Designing a minibinder against FliW

The binder covered a largely hydrophobic patch of strands and neighbouring loops on the flagellar assembly factor FliW from Geodermatophilaceae. All structures and outcomes described here were computed, and none was measured in an experiment.

Target sequence: MVSLQVRERSAGSTRPGTSSSAAPARTPAEVPAPVGVLALSLTEPLPGFPAHRDYVLVPAEDGGRLFWLQSVAPDGPRFLAVPAAAYFPDYAPTVPGAACRELGVADPREARLFCLVTVPDGDAAAATANLRAPVVVNPATHQARQVVLPDSVHPIRRSLRR

Starting binder, 84 residues: RLGFEIHVIMKDRRFVVFQLTAPDGNRYIVYARRRDADDDDDDDDDDDRYRYRIQIVQIKGDRRYRDEEIIRAVRREIRRLLRR

Here is the predicted structure of the unmutated complex.
């Protein structure tokens, strides 16, 4: 299944001074797994990369379980990311209301969560995801931000193996 | 004539991602992924639509170019970077 982001339908075109009257593109309960590239606009830069706010999520494989979060800038940074729902079905963090308002997310359950992945020494078997600081995405506008959760129950290094 | 600035922002064996900047400042992301085409060692590839899955996303600007103009701007690079 190929999902194309056609520039007329999925572009981040926001009409100034006109309320958005378009119905949501999908039912609010579940967003299908992306099969293509998503352009993201970060409302806050990632730590250590203050010059980079425009990114793309690029599928690293065909199953939609692994992505590159790549800055669009020349020689810009890239990070490995996983959709949280694909690996951690019980992960249901409370996203702070201020972050939801900043991102324009009315219902936090509709936000998409990606967790950044570390692969120590290139060892895929030792890969871990940061569940303490997910990248929270508004699926309607593609605005996103890494949000450090206030609750310390979420691990910084959760193994991707079971 | 078209005058797009083209930057490769990601390259893999099966796909490439470009950023294109049009002369008017409009910016696009072009994702091109090779489809499963059998035994295509020939450098005589004319069927871009059947060889590649191409996605175009506008990321800056008010004016939109047609898909055909954007693809034409990067066609040679797609073929070069994704040839077998």
């Amino acid at each position: 299944m190929v999902s194309l982001q056609v520039r007329e339908r999925s572009a981040g075109s926001t009409r100034p001074g006109t309320s958005s009257s378009a119905a949501p593109a999908r039912t609010p309960a579940e967003v299908p797994a992306p099969v293509g590239v998503l352009a993201l606009s970060l409302t806050e830069p990632l730590p250590g990369f203050p010059a980079h706010r425009d990114y793309v999520l690029v599928p690293a494989e065909d199953g939609g379980r692994l992505f590159w979060l790549q800055s669009v800038a020349p020689d810009g940074p890239r990070f490995l990311a996983v959709p949280a729902a694909a690996y951690f079905p019980d992960y249901a963090p409370t996203v702070p209301g201020a972050a939801c308002r900043e991102l324009g997310v009315a219902d936090p359950r509709e936000a998409r969560l990606f967790c950044l992945v570390t692969v120590p020494d290139g060892d895929a078997a030792a890969a871990t995801a940061n569940l303490r600081a997910p990248v929270v995405v508004n699926p309607a506008t593609h605005q996103a931000r890494q949000v450090v959760l206030p609750d310390s129950v979420h691990p910084i290094r959760r193994s991707l193996r079971r | 004539r078209l005058g797009f600035e083209i930057h490769v922002i990601m390259k893999d064996r099966r796909f490439v991602v470009f950023q294109l900047t049009a002369p008017d400042g409009n910016r696009y992301i072009v994702y091109a992924r090779r489809r499963d085409a059998d035994d295509d060692d020939d450098d005589d590839d004319d069927d871009d639509r059947y060889r590649y899955r191409i996605q175009i996303v506008q990321i800056k600007g008010d004016r939109r170019y047609r898909d055909e103009e954007i693809i034409r701007a990067v066609r040679r690079e797609i073929r070069r970077l994704l040839r077998r």

The binder presented four strands to this patch. Its M10, F15, V17, I29 and Y31 covered nonpolar side chains, among them the target's V37, V56, V58, W68 and V72, while its R27 and R33 formed salt bridges with the target's D54 and D62. Each step altered the best design so far and was compared with it.

Step 1 was I70V, in the binder's second helix, where the isoleucine had no lasting contact with the target. For this binder, the change was predicted to hinder binding severely. The valine made no lasting contact either, but the binder moved and its R53 lost a hydrogen bond to the backbone of target V35. The missing methyl group may have supported the binder's own fold.

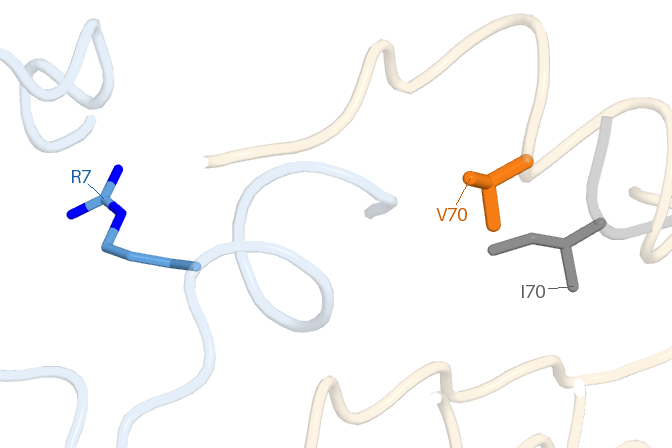
I70V near target R7, with the old side chain gray, the new one orange and target residues blue, as in all the close-ups. These views use one predicted model apiece and draw its polar contacts as dashes; the text counts only contacts that most of the models share.

Step 2 was Q55E+V57F, on the fourth strand. Binder Q55 lay against target G36 and V37 and hydrogen-bonded to the V37 backbone, while binder V57 grazed target V37 and A39. The pair was a large predicted regression from the best design so far. No reliable placement emerged for the binder. Glutamate lacks the amide's hydrogen-bond donor and phenylalanine needs more room, so either could have been responsible.

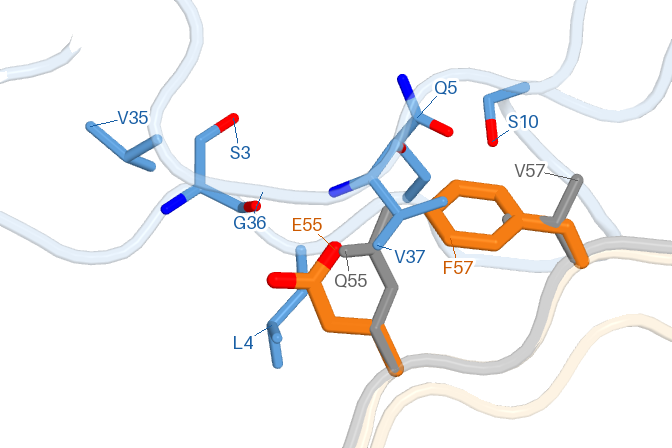
Q55E+V57F laid onto the earlier design's pose, near target V35, G36 and V37.

Step 3 was V57I alone, at the valine that grazed target V37 and A39. Predicted binding roughly held. Isoleucine rested more fully against both residues as the binder repositioned, but the added contact brought no clear gain, and the valine stayed.

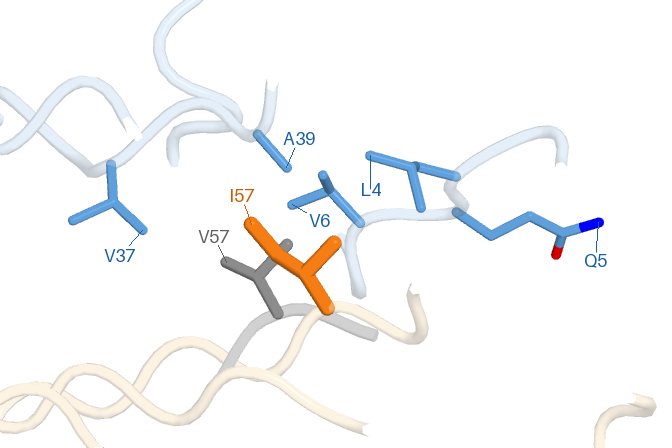
V57I beside target V37 and A39.

Step 4 was R53V+R66Y. Binder R53, on the fourth strand, hydrogen-bonded to the backbone of target V35, and R66, in a loop, had no regular partner on the target. What the pair did, basically, was reduce predicted binding sharply. In a shifted complex, the valine touched V35 without that bond and the tyrosine met target E8. The two effects could not be separated.

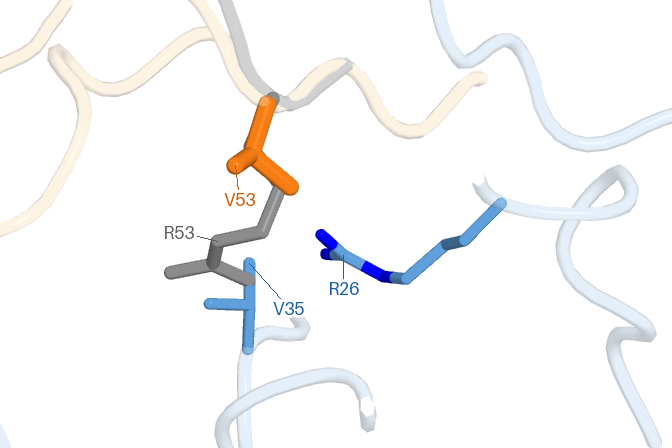
R53V near target R26 and V35, with the old binder laid onto the new pose.

Step 5 was Q19R, on the second strand, where the glutamine rested against target V72. The resulting design was predicted to bind more tightly than the best design so far. The binder resettled, and the arginine lay along target V72 and P74 and hydrogen-bonded to the V72 backbone. Its long nonpolar stem and hydrogen-donating tip probably suited a loop offering both hydrophobic side chains and an accessible carbonyl. Q19R was carried forward.

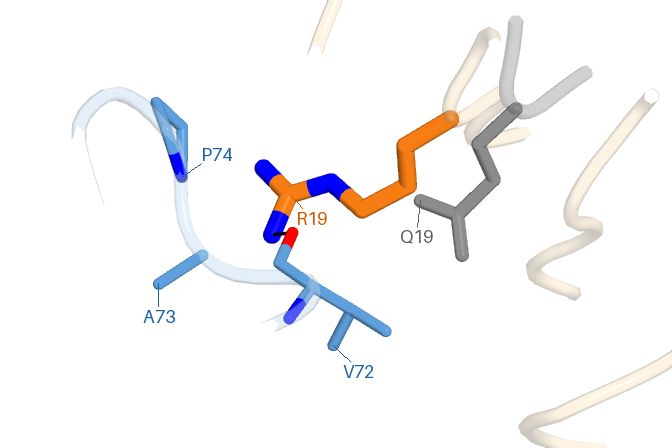
Q19R beside target V72, A73 and P74.

Step 6 tried V57I again, now alongside R19, with the valine still only brushing target V37 and A39. For this binder, the change was about neutral in the prediction. After some movement, isoleucine contacted target V37 and L38, while binder Q55 lost touch with G36. One contact may have offset another, and the valine was retained.

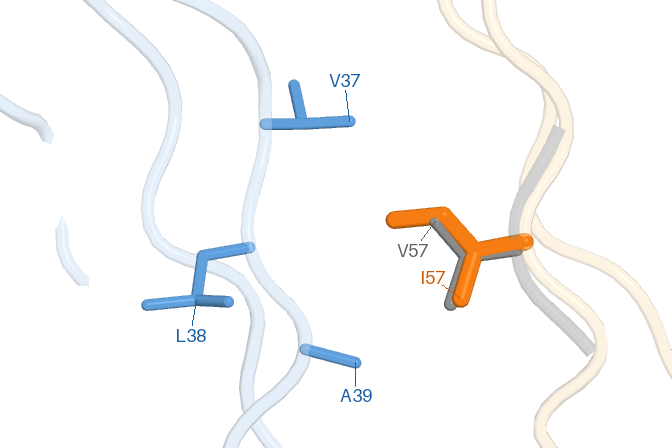
V57I beside target V37, L38 and A39.

Step 7 was I29M+R53L. Binder I29, on the third strand, sat against target V56 and V72, and R53 by now only skimmed target P34, V35 and G36. The prediction showed a large regression from the best design so far. In the altered pose, methionine reached the same two valines, while leucine found no stable partner. Flexible methionine may have fitted less snugly than branched isoleucine, though this step alone could not assign the loss.

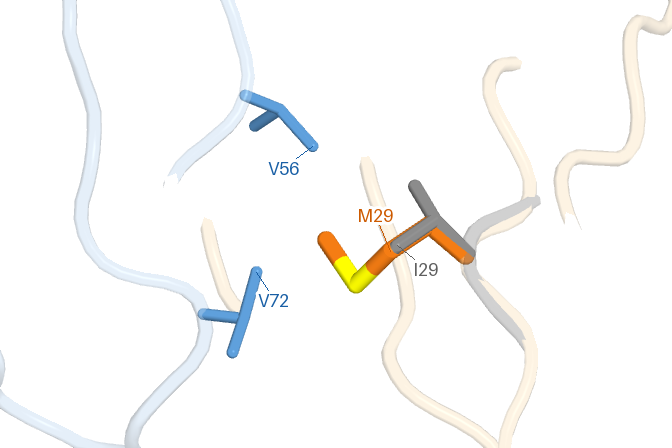
I29M beside target V56 and V72, with the old binder laid onto the new pose.

Step 8 was R14F+Q55I. Binder R14, in a loop, lightly touched target D62, and Q55 still lay against target G36 and V37, bonded to the latter's backbone. Predicted binding worsened greatly. Phenylalanine made no persistent contact, and isoleucine kept only a nonpolar contact with V37. As the binder moved, its Y31 and R33 gained packing against target P59 and D62, respectively, but its M10 left target V58. Losing the glutamine's hydrogen bond was a plausible cause, although R14F could have contributed.

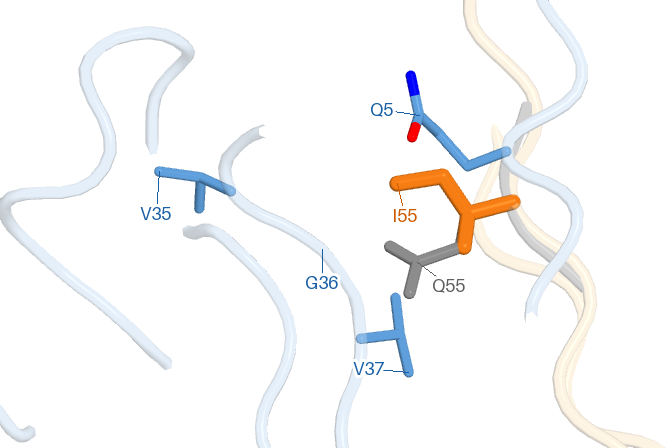
Q55I near target V35, G36 and V37, with the old binder laid onto the new pose.

Step 9 was Y50R, in the first helix, where the tyrosine made no sustained contact with the target. The change left predicted binding about as it was and was not kept. The binder moved, but arginine also stayed clear of the target, which probably explained the tolerance.

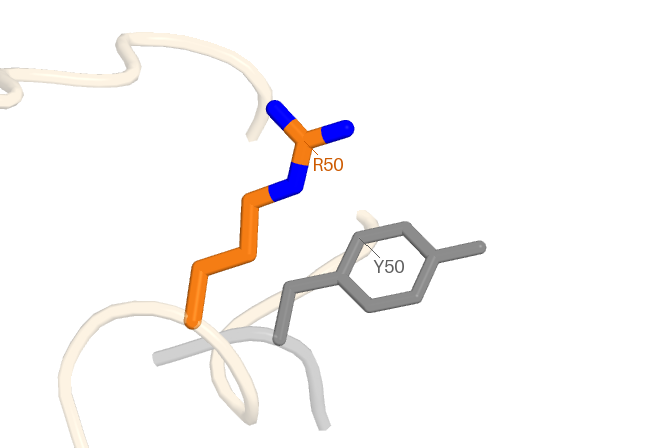
Y50R, with no target residue close enough to be drawn.

Step 10 was F15H, on the second strand, where the phenylalanine covered target V58. The resulting design was predicted to bind far more loosely than the best design so far. Histidine gave up V58 and only brushed target P59, which binder Y31 also reached in the new arrangement. A smaller, more polar ring was probably a poor cover for the valine.

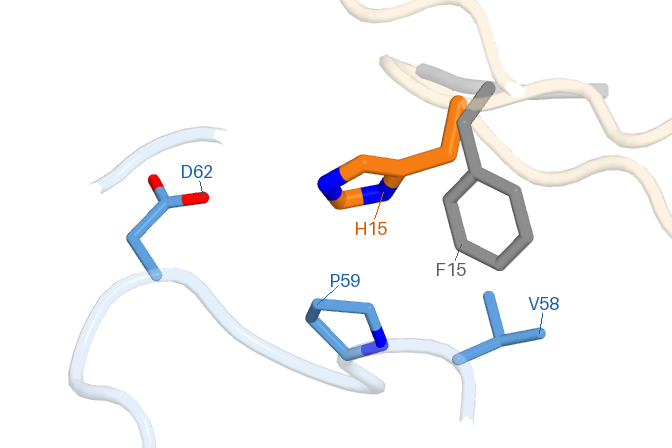
F15H near target V58, P59 and D62.

Step 11 was R53L alone, replacing the arginine that skimmed target P34, V35 and G36. For this binder, the change was predicted to be roughly neutral, and it was not adopted. The pose adjusted and leucine made no lasting contact. R53 therefore seemed dispensable in this design, which pointed to I29M, alone or in combination, as the problem in step 7.

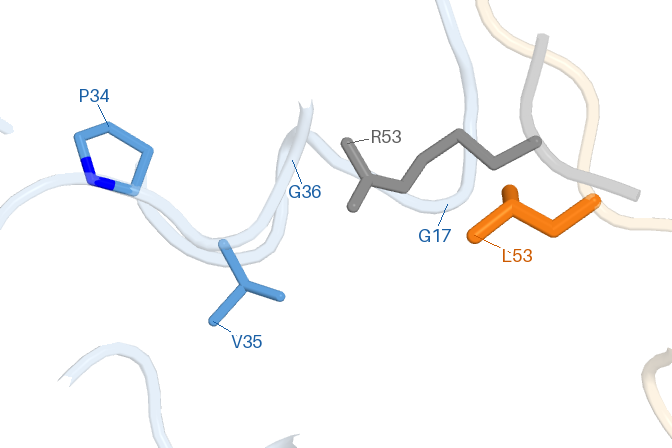
R53L near target P34, V35 and G36.

Step 12 was F15W+R53N, replacing the ring over target V58 and the arginine at the edge of target P34, V35 and G36. This was a predicted regression from the best design so far. Tryptophan still covered V58 and asparagine had no steady partner, but the binder moved and its H7 lost target P74. Since position 53 had tolerated leucine, the bulkier ring was the likelier cause, though neither change was tested alone.

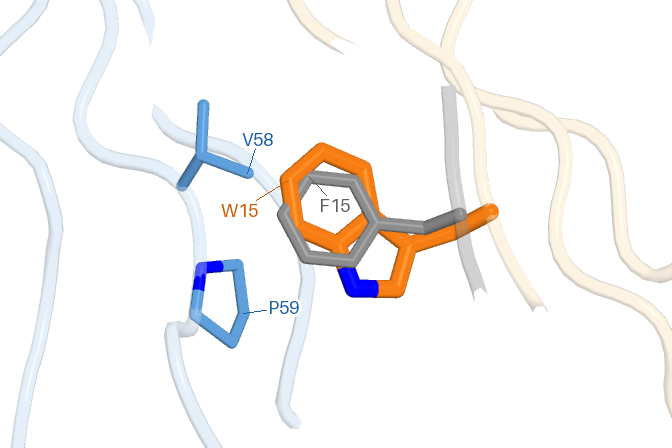
F15W beside target V58 and P59.

Step 13 was M10Y, on the first strand, where the methionine nestled among target V58, W68, Q70 and R78. Predicted binding worsened drastically. The model could not place the binder with confidence, leaving no new contacts to interpret. A rigid ring with a hydroxyl group may have been too large or too polar for that space.

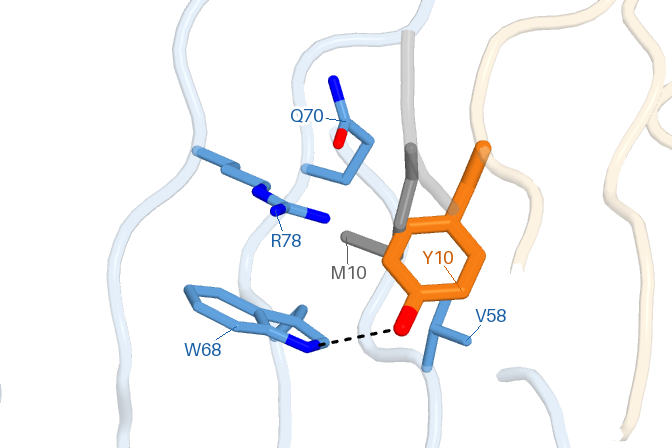
M10Y among target V58, W68, Q70 and R78.

Step 14 was I9W, at the neighbouring isoleucine, which lightly touched target Q70, S71, V72 and R78. The change reduced predicted binding by a large margin. No dependable binding arrangement was found. Light contact need not mean spare room, and tryptophan may have crowded the target.

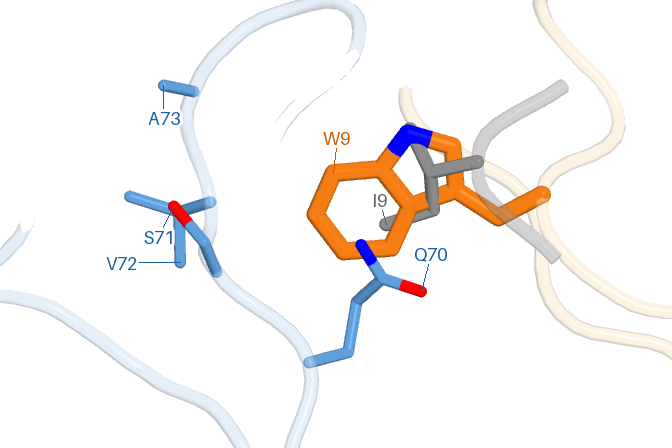
I9W near target Q70, S71, V72 and A73.

Step 15 was I9Y, replacing the same isoleucine beside target Q70, S71, V72 and R78. The resulting design was expected to bind much more loosely than the best design so far. Its position on the target was again uncertain. Together, the two aromatic variants suggested that this site had little room for a large ring.

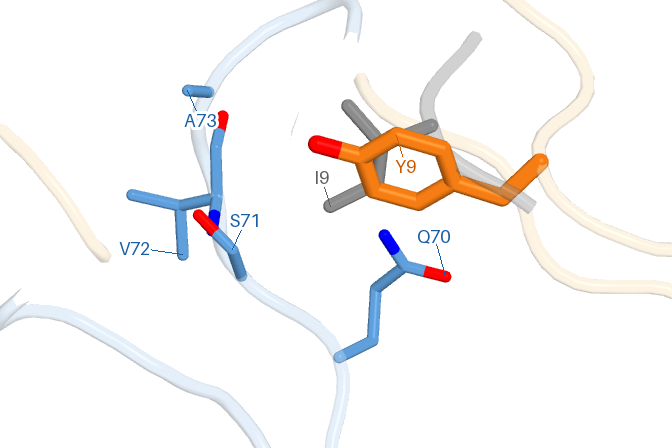
I9Y near target Q70, S71, V72 and A73.

Step 16 was M10L+D48L. Binder M10 contacted target V58, W68, Q70 and R78, whereas D48, in the first helix, had no consistent target contact. For this binder, the pair was predicted to help binding, and both changes were kept. L10 retained V58, W68 and R78 but not Q70, and L48 stayed off the interface. As the binder resettled, the backbone of its I9 gained a hydrogen bond to target R78. Compact leucine may have allowed a closer approach, but D48L might also have helped by steadying the helix or removing a negative charge, so neither change could take sole credit.

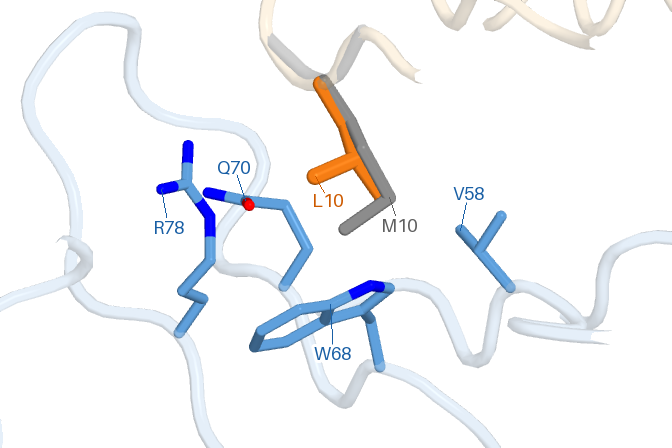
M10L among target V58, W68, Q70 and R78, with the old binder laid onto the new pose.

The best design overall thus carried M10L+Q19R+D48L. It was predicted to bind better than the starting design, with a confidently modelled interface.

Final sequence: RLGFEIHVILKDRRFVVFRLTAPDGNRYIVYARRRDADDDDDDDDDDLRYRYRIQIVQIKGDRRYRDEEIIRAVRREIRRLLRR

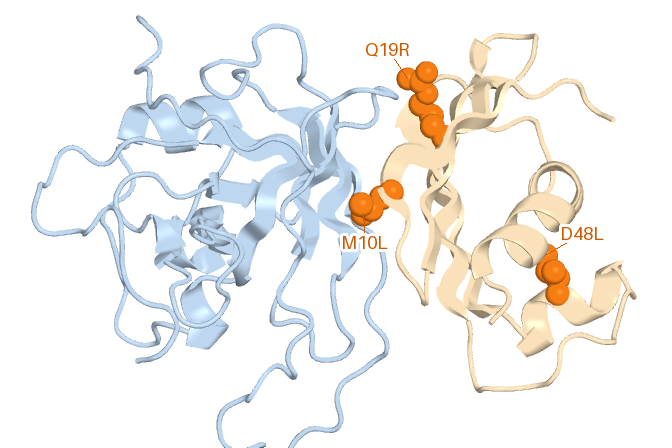
The whole final complex, with the target pale blue, the binder pale orange and side chains that differ from the start shown as orange spheres.

For this target, the predictions favored a closely fitted hydrophobic centre. That meant leucine at binder position 10 against target V58, W68 and R78, phenylalanine at 15 and valine at 17 over target V58, and isoleucine at 9 beside target Q70. Binder I29 covered target V56 and V72, with I59 also on V72 and Y31 across V37 and V58.

Around that centre, the predictions favored side chains able to bond to the target's backbone: arginine at 19 for V72 and, less certainly, glutamine at 55 for V37. Binder R14 and R33 supplied positive charge for salt bridges to target D62, and H7 met target P74. Binder positions 50, 53 and 57 each tolerated a substitution without gain.

The predictions argued against large aromatic rings at binder positions 9 and 10, histidine at 15, and shortening I70, even though it lay off the interface. Methionine at 29, tryptophan at 15 and replacements for Q55 also looked unfavorable, although each was tested only alongside another change.